Side-chain replacements in a minibinder against a retropepsin domain

The target is a retropepsins domain-containing protein from Candidatus Hakubella thermalkaliphila.

Target sequence: MAYESKYDSDNFKPPAPIIRCSVSNPASPLKTEPVTVIGLVDSGAGITCIPLEVIRELDLKPVDVRTIYAYDGTGERKVIYSAGVHLPTSESPIIRVVGTEDDHALIGRDILNKWKLILNGPQEQLIVE

Starting binder sequence: EADVLEIVEAAEEEWARFGDPSALRYIARFIAEQLEDNPGVRDPDERRRLEEILEELRRKLRQ

A model of the two together, with the target as the first chain:
Amino acid sequence: MAYESKYDSDNFKPPAPIIRCSVSNPASPLKTEPVTVIGLVDSGAGITCIPLEVIRELDLKPVDVRTIYAYDGTGERKVIYSAGVHLPTSESPIIRVVGTEDDHALIGRDILNKWKLILNGPQEQLIVE
Amino acid sequence: EADVLEIVEAAEEEWARFGDPSALRYIARFIAEQLEDNPGVRDPDERRRLEEILEELRRKLRQ
Repeated sequence: MAYESKYDSDNFKPPAPIIRCSVSNPASPLKTEPVTVIGLVDSGAGITCIPLEVIRELDLKPVDVRTIYAYDGTGERKVIYSAGVHLPTSESPIIRVVGTEDDHALIGRDILNKWKLILNGPQEQLIVE
Repeated sequence: EADVLEIVEAAEEEWARFGDPSALRYIARFIAEQLEDNPGVRDPDERRRLEEILEELRRKLRQ
């Protein structure tokens, strides 16, 4: 049926919609254990972001470069990595991601646009149908 | 699709910003493997270009 989870109030104030997922190295699936991360649901992100610490731990392959523009129009060149992302919806896409200094992932529109996503703020609950 | 040197430059910026040379280390290993592969890199100009890139990366990383 639908996937549901509670907002996270331990790591985020105000409470935030998160999805726990794991990241894997698609080029060496047998060599490294997947790493579990907290994924902040972020419809403002066009591309999913993975902590650089996780990218390093999994030895993810740099595969491209993109200039990512901030809201103020400033551009920053970013390395693009190939990552397996294993979602609690049972989807396991291999996608192109950028690194972040944060210790949590950002789940961007590259993933979110495939879902009917409901953010129920009063109940602090997210639902993927 | 980015050329290898474009990826190297972005990886150098990542190292400068976050102190994380992991992407450069990956690229150096990848190039070294390409150069050692059989039949590997057969175009002499491309081979020389990759050798120059690898030598520079190793110098920066101080292997």

All structures and binding effects described here are computed predictions, and none has been measured.

What does E9D/Y26F do to the starting binder, our first parent?

Prediction: The pair is deleterious. In the binder's first helix, D9 lacks the salt bridge that E9 makes with target R77. In the second, F26 still lies against the target's D59–P62 loop without its hydroxyl. The lost charge pair may matter, but the two effects cannot be separated.

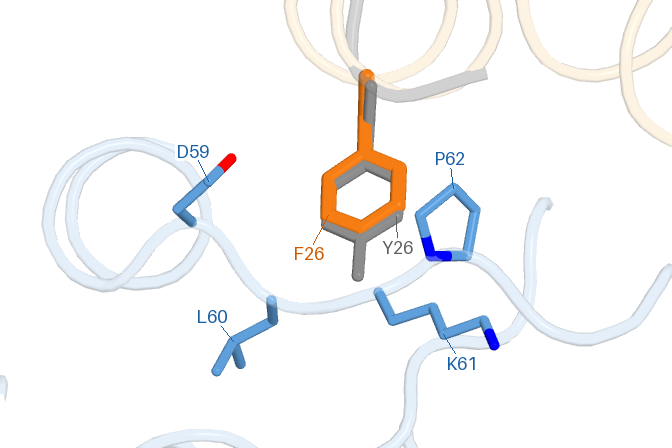
Y26F beside target D59, L60, K61 and P62, with the old side chain gray, the new one orange and target residues blue. In every panel, a dashed line is a polar contact in that particular model; some don't hold up in repeat predictions, and the text doesn't count them.

How does A11L/W15F, in the first helix, compare with the parent?

Prediction: It is beneficial and becomes the parent. A11 hardly reaches target V79, whereas L11 nestles against P62, V79 and Y81. W15 has no lasting contact, while F15 meets target L52. Both plausibly bury more nonpolar surface, and binder R17 also gains a salt bridge with target E101.

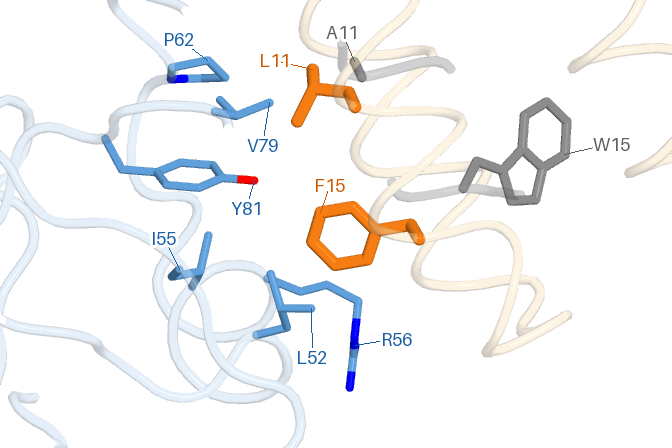
A11L/W15F with target L52, R56, P62, V79 and Y81.

What follows from E9D/L11V/Y26L?

Prediction: This variant is strongly deleterious. The shorter V11 no longer reaches target Y81, and L26 gives up tyrosine's contact with target R56 and its hydrogen bond to the L60 backbone. D9 does pair with target R77 here, apparently without making up for those losses.

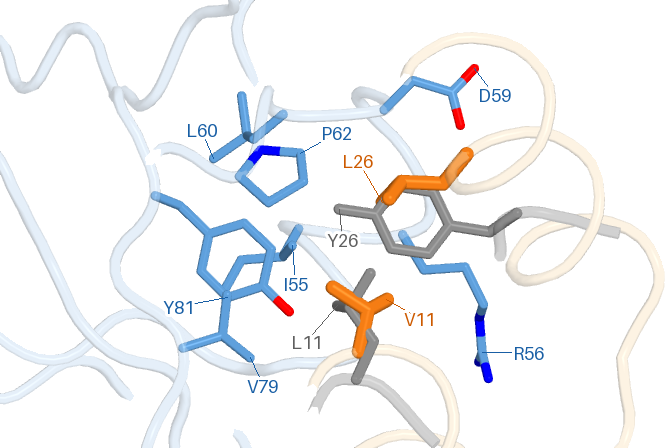
Y26L and L11V with target R56, L60, P62, V79 and Y81.

And if the first helix receives E9P/A10P/F15Y?

Prediction: The effect is strongly deleterious. P9 has no stable target contact, but P10 extends alanine's reach from target V65 to R77 and V79, and Y15 adds a hydrogen bond to the L52 backbone. Proline lacks the backbone NH that a helix needs, so two in succession probably cost more than these contacts repay.

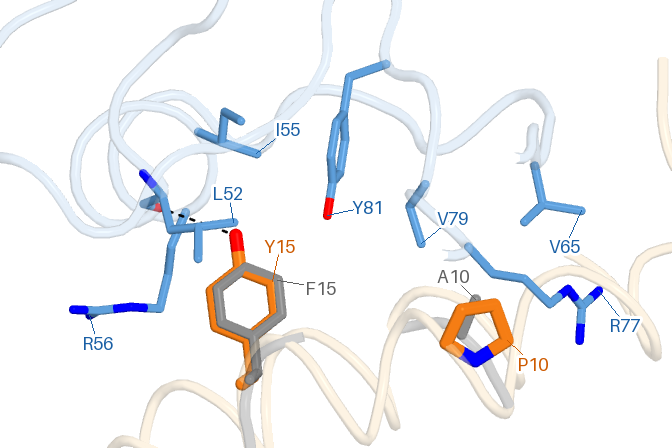
F15Y and A10P with target L52, R56, V65, R77 and V79.

How does the binder respond to L11F/D20T?

Prediction: The combination is deleterious. F11 keeps target P62 and Y81 but loses V79, suggesting that a flat ring fits less well than branched leucine. In the loop between the binder's helices, uncharged T20 forfeits a salt bridge with target R56.

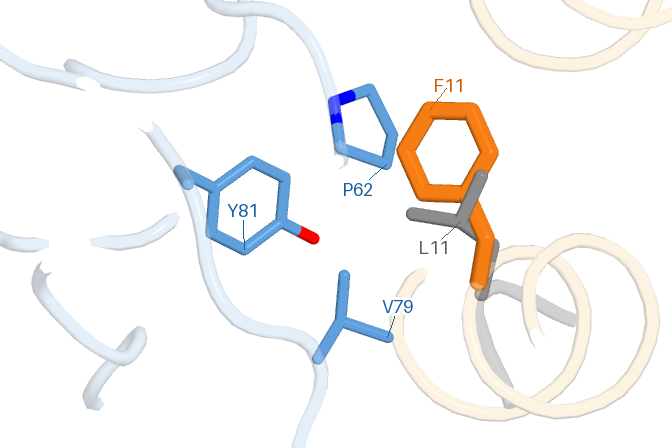
L11F with target P62, V79 and Y81.

What about E13R/F30L, one replacement in each helix?

Prediction: Together they are strongly deleterious. R13 puts a positive charge where glutamate paired with target R77, likely turning attraction into repulsion. L30 still touches target P62, as phenylalanine does, though the smaller side chain could also contribute.

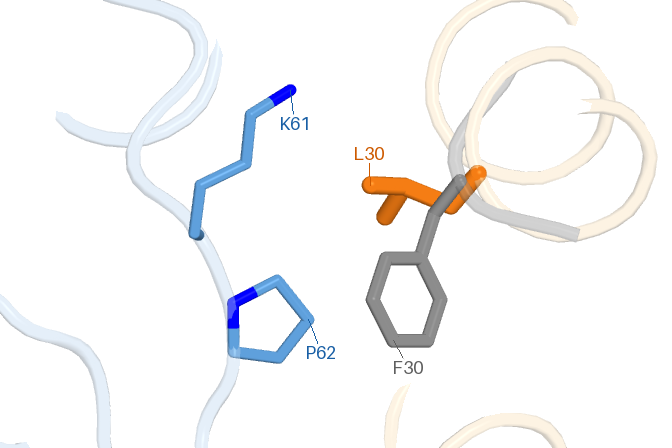
F30L with target K61 and P62.

Where does F15L/R29V leave the design?

Prediction: The result is deleterious. L15 retains contact with target L52, but V29, in the second helix, cannot form arginine's salt bridge with target D59. Binder S22 and Y26 also lose touch with target R56, so the cost may be spread over several positions.

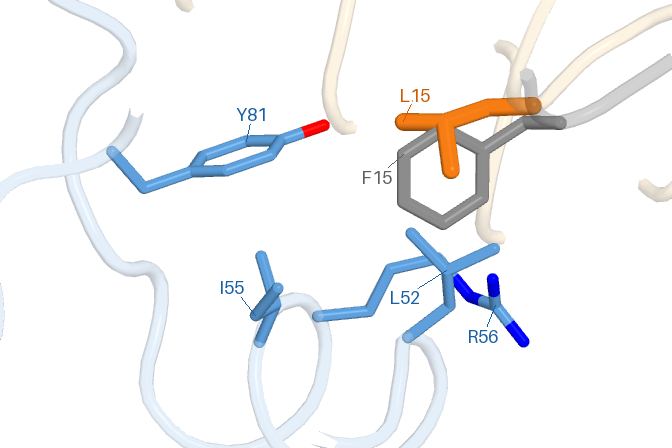
F15L with target L52, I55, R56 and Y81.

What happens with I7E/F18A in the first helix?

Prediction: This pair is strongly deleterious, and the binder cannot be placed on the target with confidence. In the parent, I7 covers target P62 through V65, while F18 only grazes L52. A carboxylate beside nonpolar residues and acidic D64 is a plausible cause, though no reliable structure confirms it.

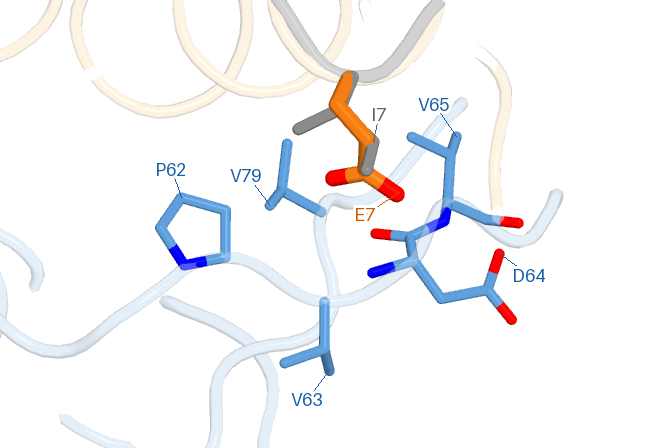
I7E laid onto the parent's pose, with target P62, V63, D64 and V65.

How does F15Y/A23P fare?

Prediction: It is strongly deleterious, again leaving the complex uncertain. The parent's F15 rests on target L52, and A23 just brushes R56. Proline might distort the start of the binder's second helix, but there are no dependable contacts to test that idea.

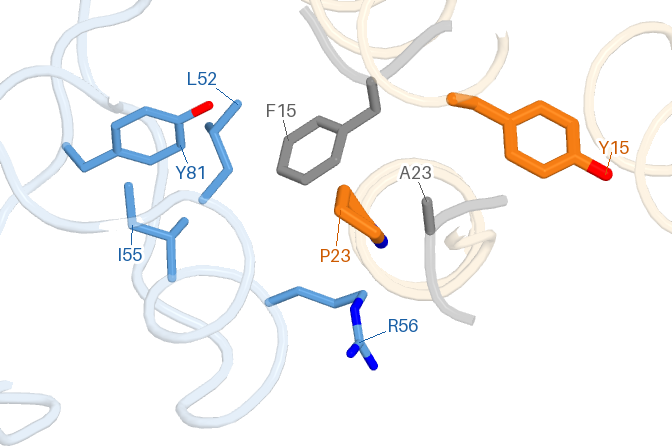
F15Y/A23P laid onto the parent's pose, with target L52, I55, R56 and Y81.

What is the effect of A10V/S22E?

Prediction: The change is beneficial, and this variant becomes the parent. Alanine touches only target V65, while V10 also reaches R77, K78 and V79, likely filling space against the target's strands. Early in the second helix, E22 loses serine's hydrogen bond to target R56 but stays against it with a complementary charge. Either could supply the gain.

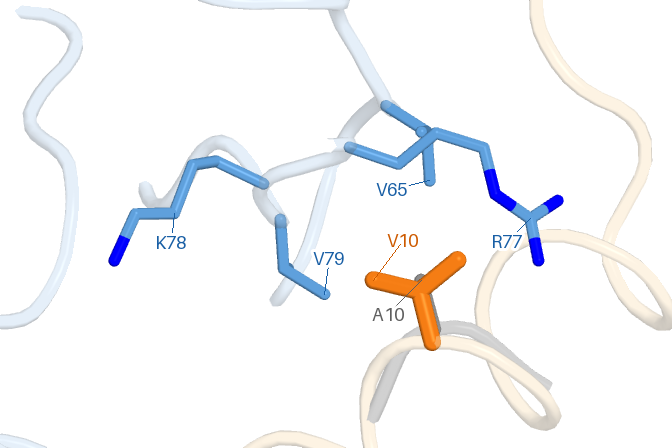
A10V with target V65, R77, K78 and V79.

What does E14A/F15L do midway along the first helix?

Prediction: It is strongly deleterious. E14 hydrogen-bonds to target Y81 and the V79 backbone, which alanine's methyl group cannot do. L15 keeps target L52 but loses R56, and binder R17 no longer pairs with target E101.

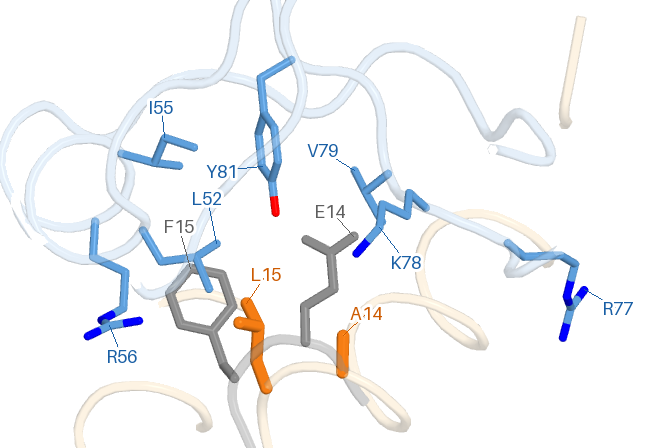
E14A/F15L with target L52, R56, V79 and Y81.

How about E14M/R17Q on the same helix?

Prediction: These replacements are strongly deleterious. M14 touches target L52 instead of making glutamate's hydrogen bonds, and Q17 drops the salt bridge to target E101. Binder L11 also slips off target P62 and Y81, suggesting that the polar links help seat the helix.

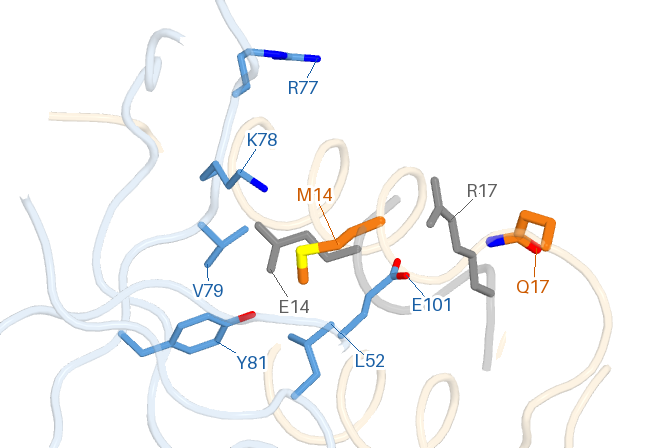
E14M/R17Q with target L52, V79, Y81 and E101.

What comes of I7Y/F30I?

Prediction: The variant is strongly deleterious. Y7 keeps target P62 and V65 but loses D64, while I30 remains on P62. So modest a change in contacts does not explain the size of the effect, although the altered shapes may fit poorly around P62.

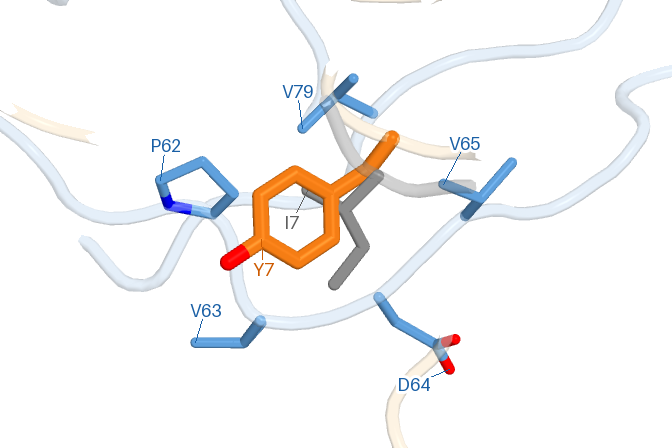
I7Y with target P62, D64 and V65.

Where does I7T/R17Y/E33Q stand against the parent?

Prediction: It is strongly deleterious. The smaller, more polar T7 retains only target V65, and binder A2 loses its backbone hydrogen bond to target D64. Y17 cannot replace the salt bridge to target E101. In the second helix, Q33 removes a like charge near target D59 but also the salt bridge with K61.

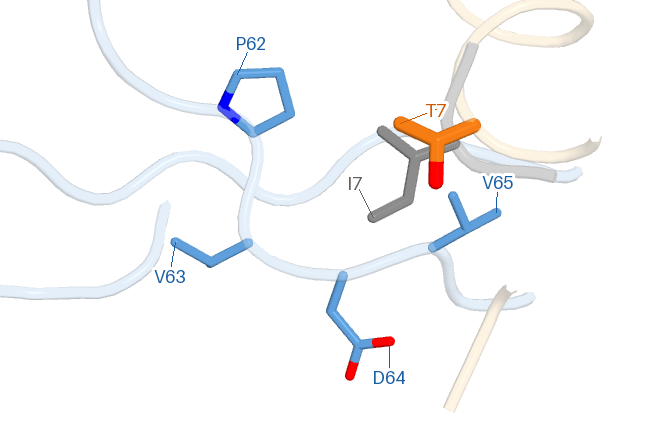
I7T with target P62, D64 and V65.

What does F15L/Y26E bring?

Prediction: The outcome is strongly deleterious. L15 makes no consistent target contact here. E26 gains a salt bridge with target R56 but abandons D59 and the L60 backbone hydrogen bond. That new charge pair seems a poor exchange for what the aromatic side chains provide.

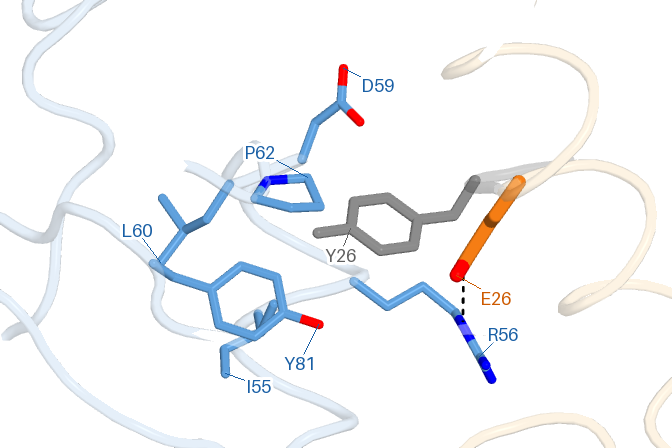
Y26E with target R56, D59 and L60.

How does E1T/A2S/L11F perform?

Prediction: This set is deleterious. At the binder's N-terminus, T1 is as marginal a contact as E1, while S2 trades packing on target V65 for added hydrogen bonds to D64 and the V65 backbone. F11 again loses target V79, supporting the inference that leucine fits better.

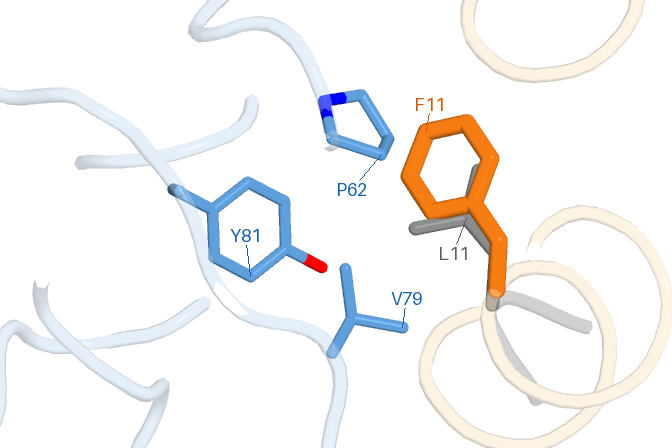
L11F with target P62, V79 and Y81.

What happens when the second helix starts with P21A/A23S/L24Y?

Prediction: The trio is beneficial and is carried forward as the parent. S23 hydrogen-bonds to target R56, which alanine scarcely touches. Binder F18 and D20 also engage R56, and Y26 gains target I55. Positions 21 and 24 have no persistent target contact before or after, but could act through the binder's shape, so serine cannot take sole credit.

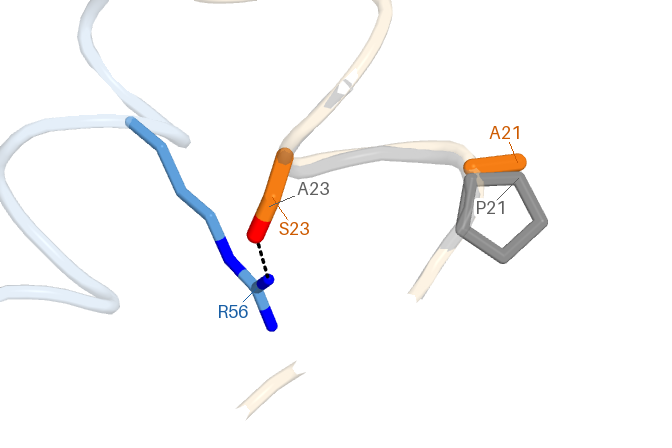
A23S and P21A with target R56.

What is the result of E12L/F15Y?

Prediction: It is neutral, and the parent is retained. Position 12, in the first helix, stays clear of the target. Y15 preserves contact with target L52 and R56 and adds a hydrogen bond to the L52 backbone, perhaps only repaying the cost of taking its hydroxyl out of water. Tyrosine thus looks tolerable, which points toward the prolines in the earlier F15Y variants.

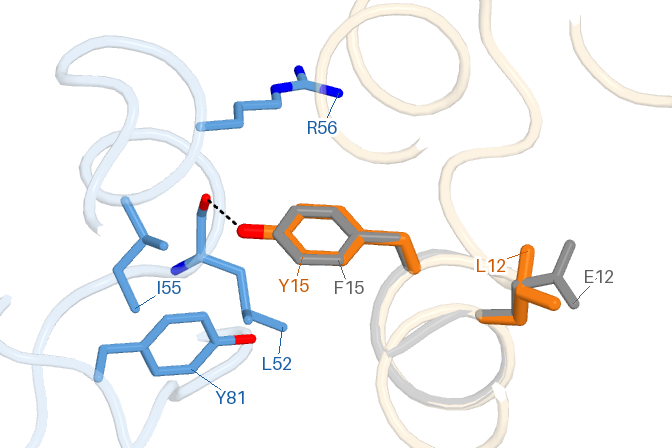
F15Y and E12L with target L52, I55, R56 and Y81.

What does E14L/F15L/F30M do?

Prediction: The combination is strongly deleterious and yields no trustworthy binding arrangement. It removes the carboxylate that bonds to target V79 and Y81, along with the rings resting on L52, R56 and P62. Their separate costs are unknown.

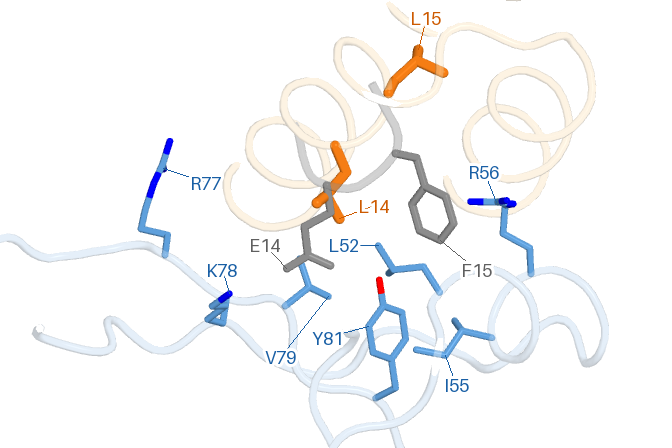
E14L and F15L with target L52, R56, V79 and Y81.

The best design overall carries A10V/A11L/W15F/P21A/S22E/A23S/L24Y. Its interface is modelled with confidence, and these replacements together are predicted to be strongly beneficial relative to the start.

Final binder sequence: EADVLEIVEVLEEEFARFGDAESYRYIARFIAEQLEDNPGVRDPDERRRLEEILEELRRKLRQ

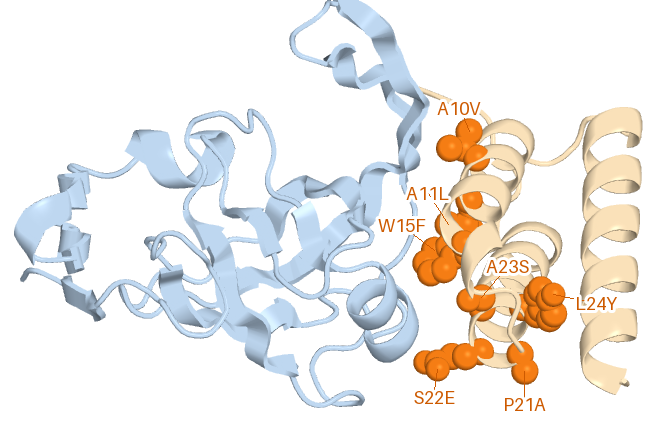
The final complex, with the target pale blue, the binder pale orange and side chains that differ from the start as orange spheres.

What does this target want from a binder? Since replacements came in groups, each preference is an inference. The predictions favor branched nonpolar side chains at binder positions 7, 10 and 11, here isoleucine, valine and leucine, covering target P62, V65, V79 and Y81. They also favor aromatic rings: phenylalanine or tyrosine at 15 against target L52 and R56, with F18 alongside, Y26 bonding to the target L60 backbone, and F30 on target P62.

Around this core, the predictions favor matched polar partners. Binder E14 hydrogen-bonds to target V79 and Y81, and binder D20, E22 and S23 gather around target R56. Binder E13, R17, R29 and E33 pair with target R77, E101, D59 and K61, respectively.

They argue against proline within the helices, polar or aromatic replacements at 7, a smaller or bulkier residue at 11, a positive charge at 13, a nonpolar residue at 14, and giving up the rings at 15, 26 and 30. An extra hydrogen bond or salt bridge is not enough to expect tighter binding, especially when it comes at the expense of packing.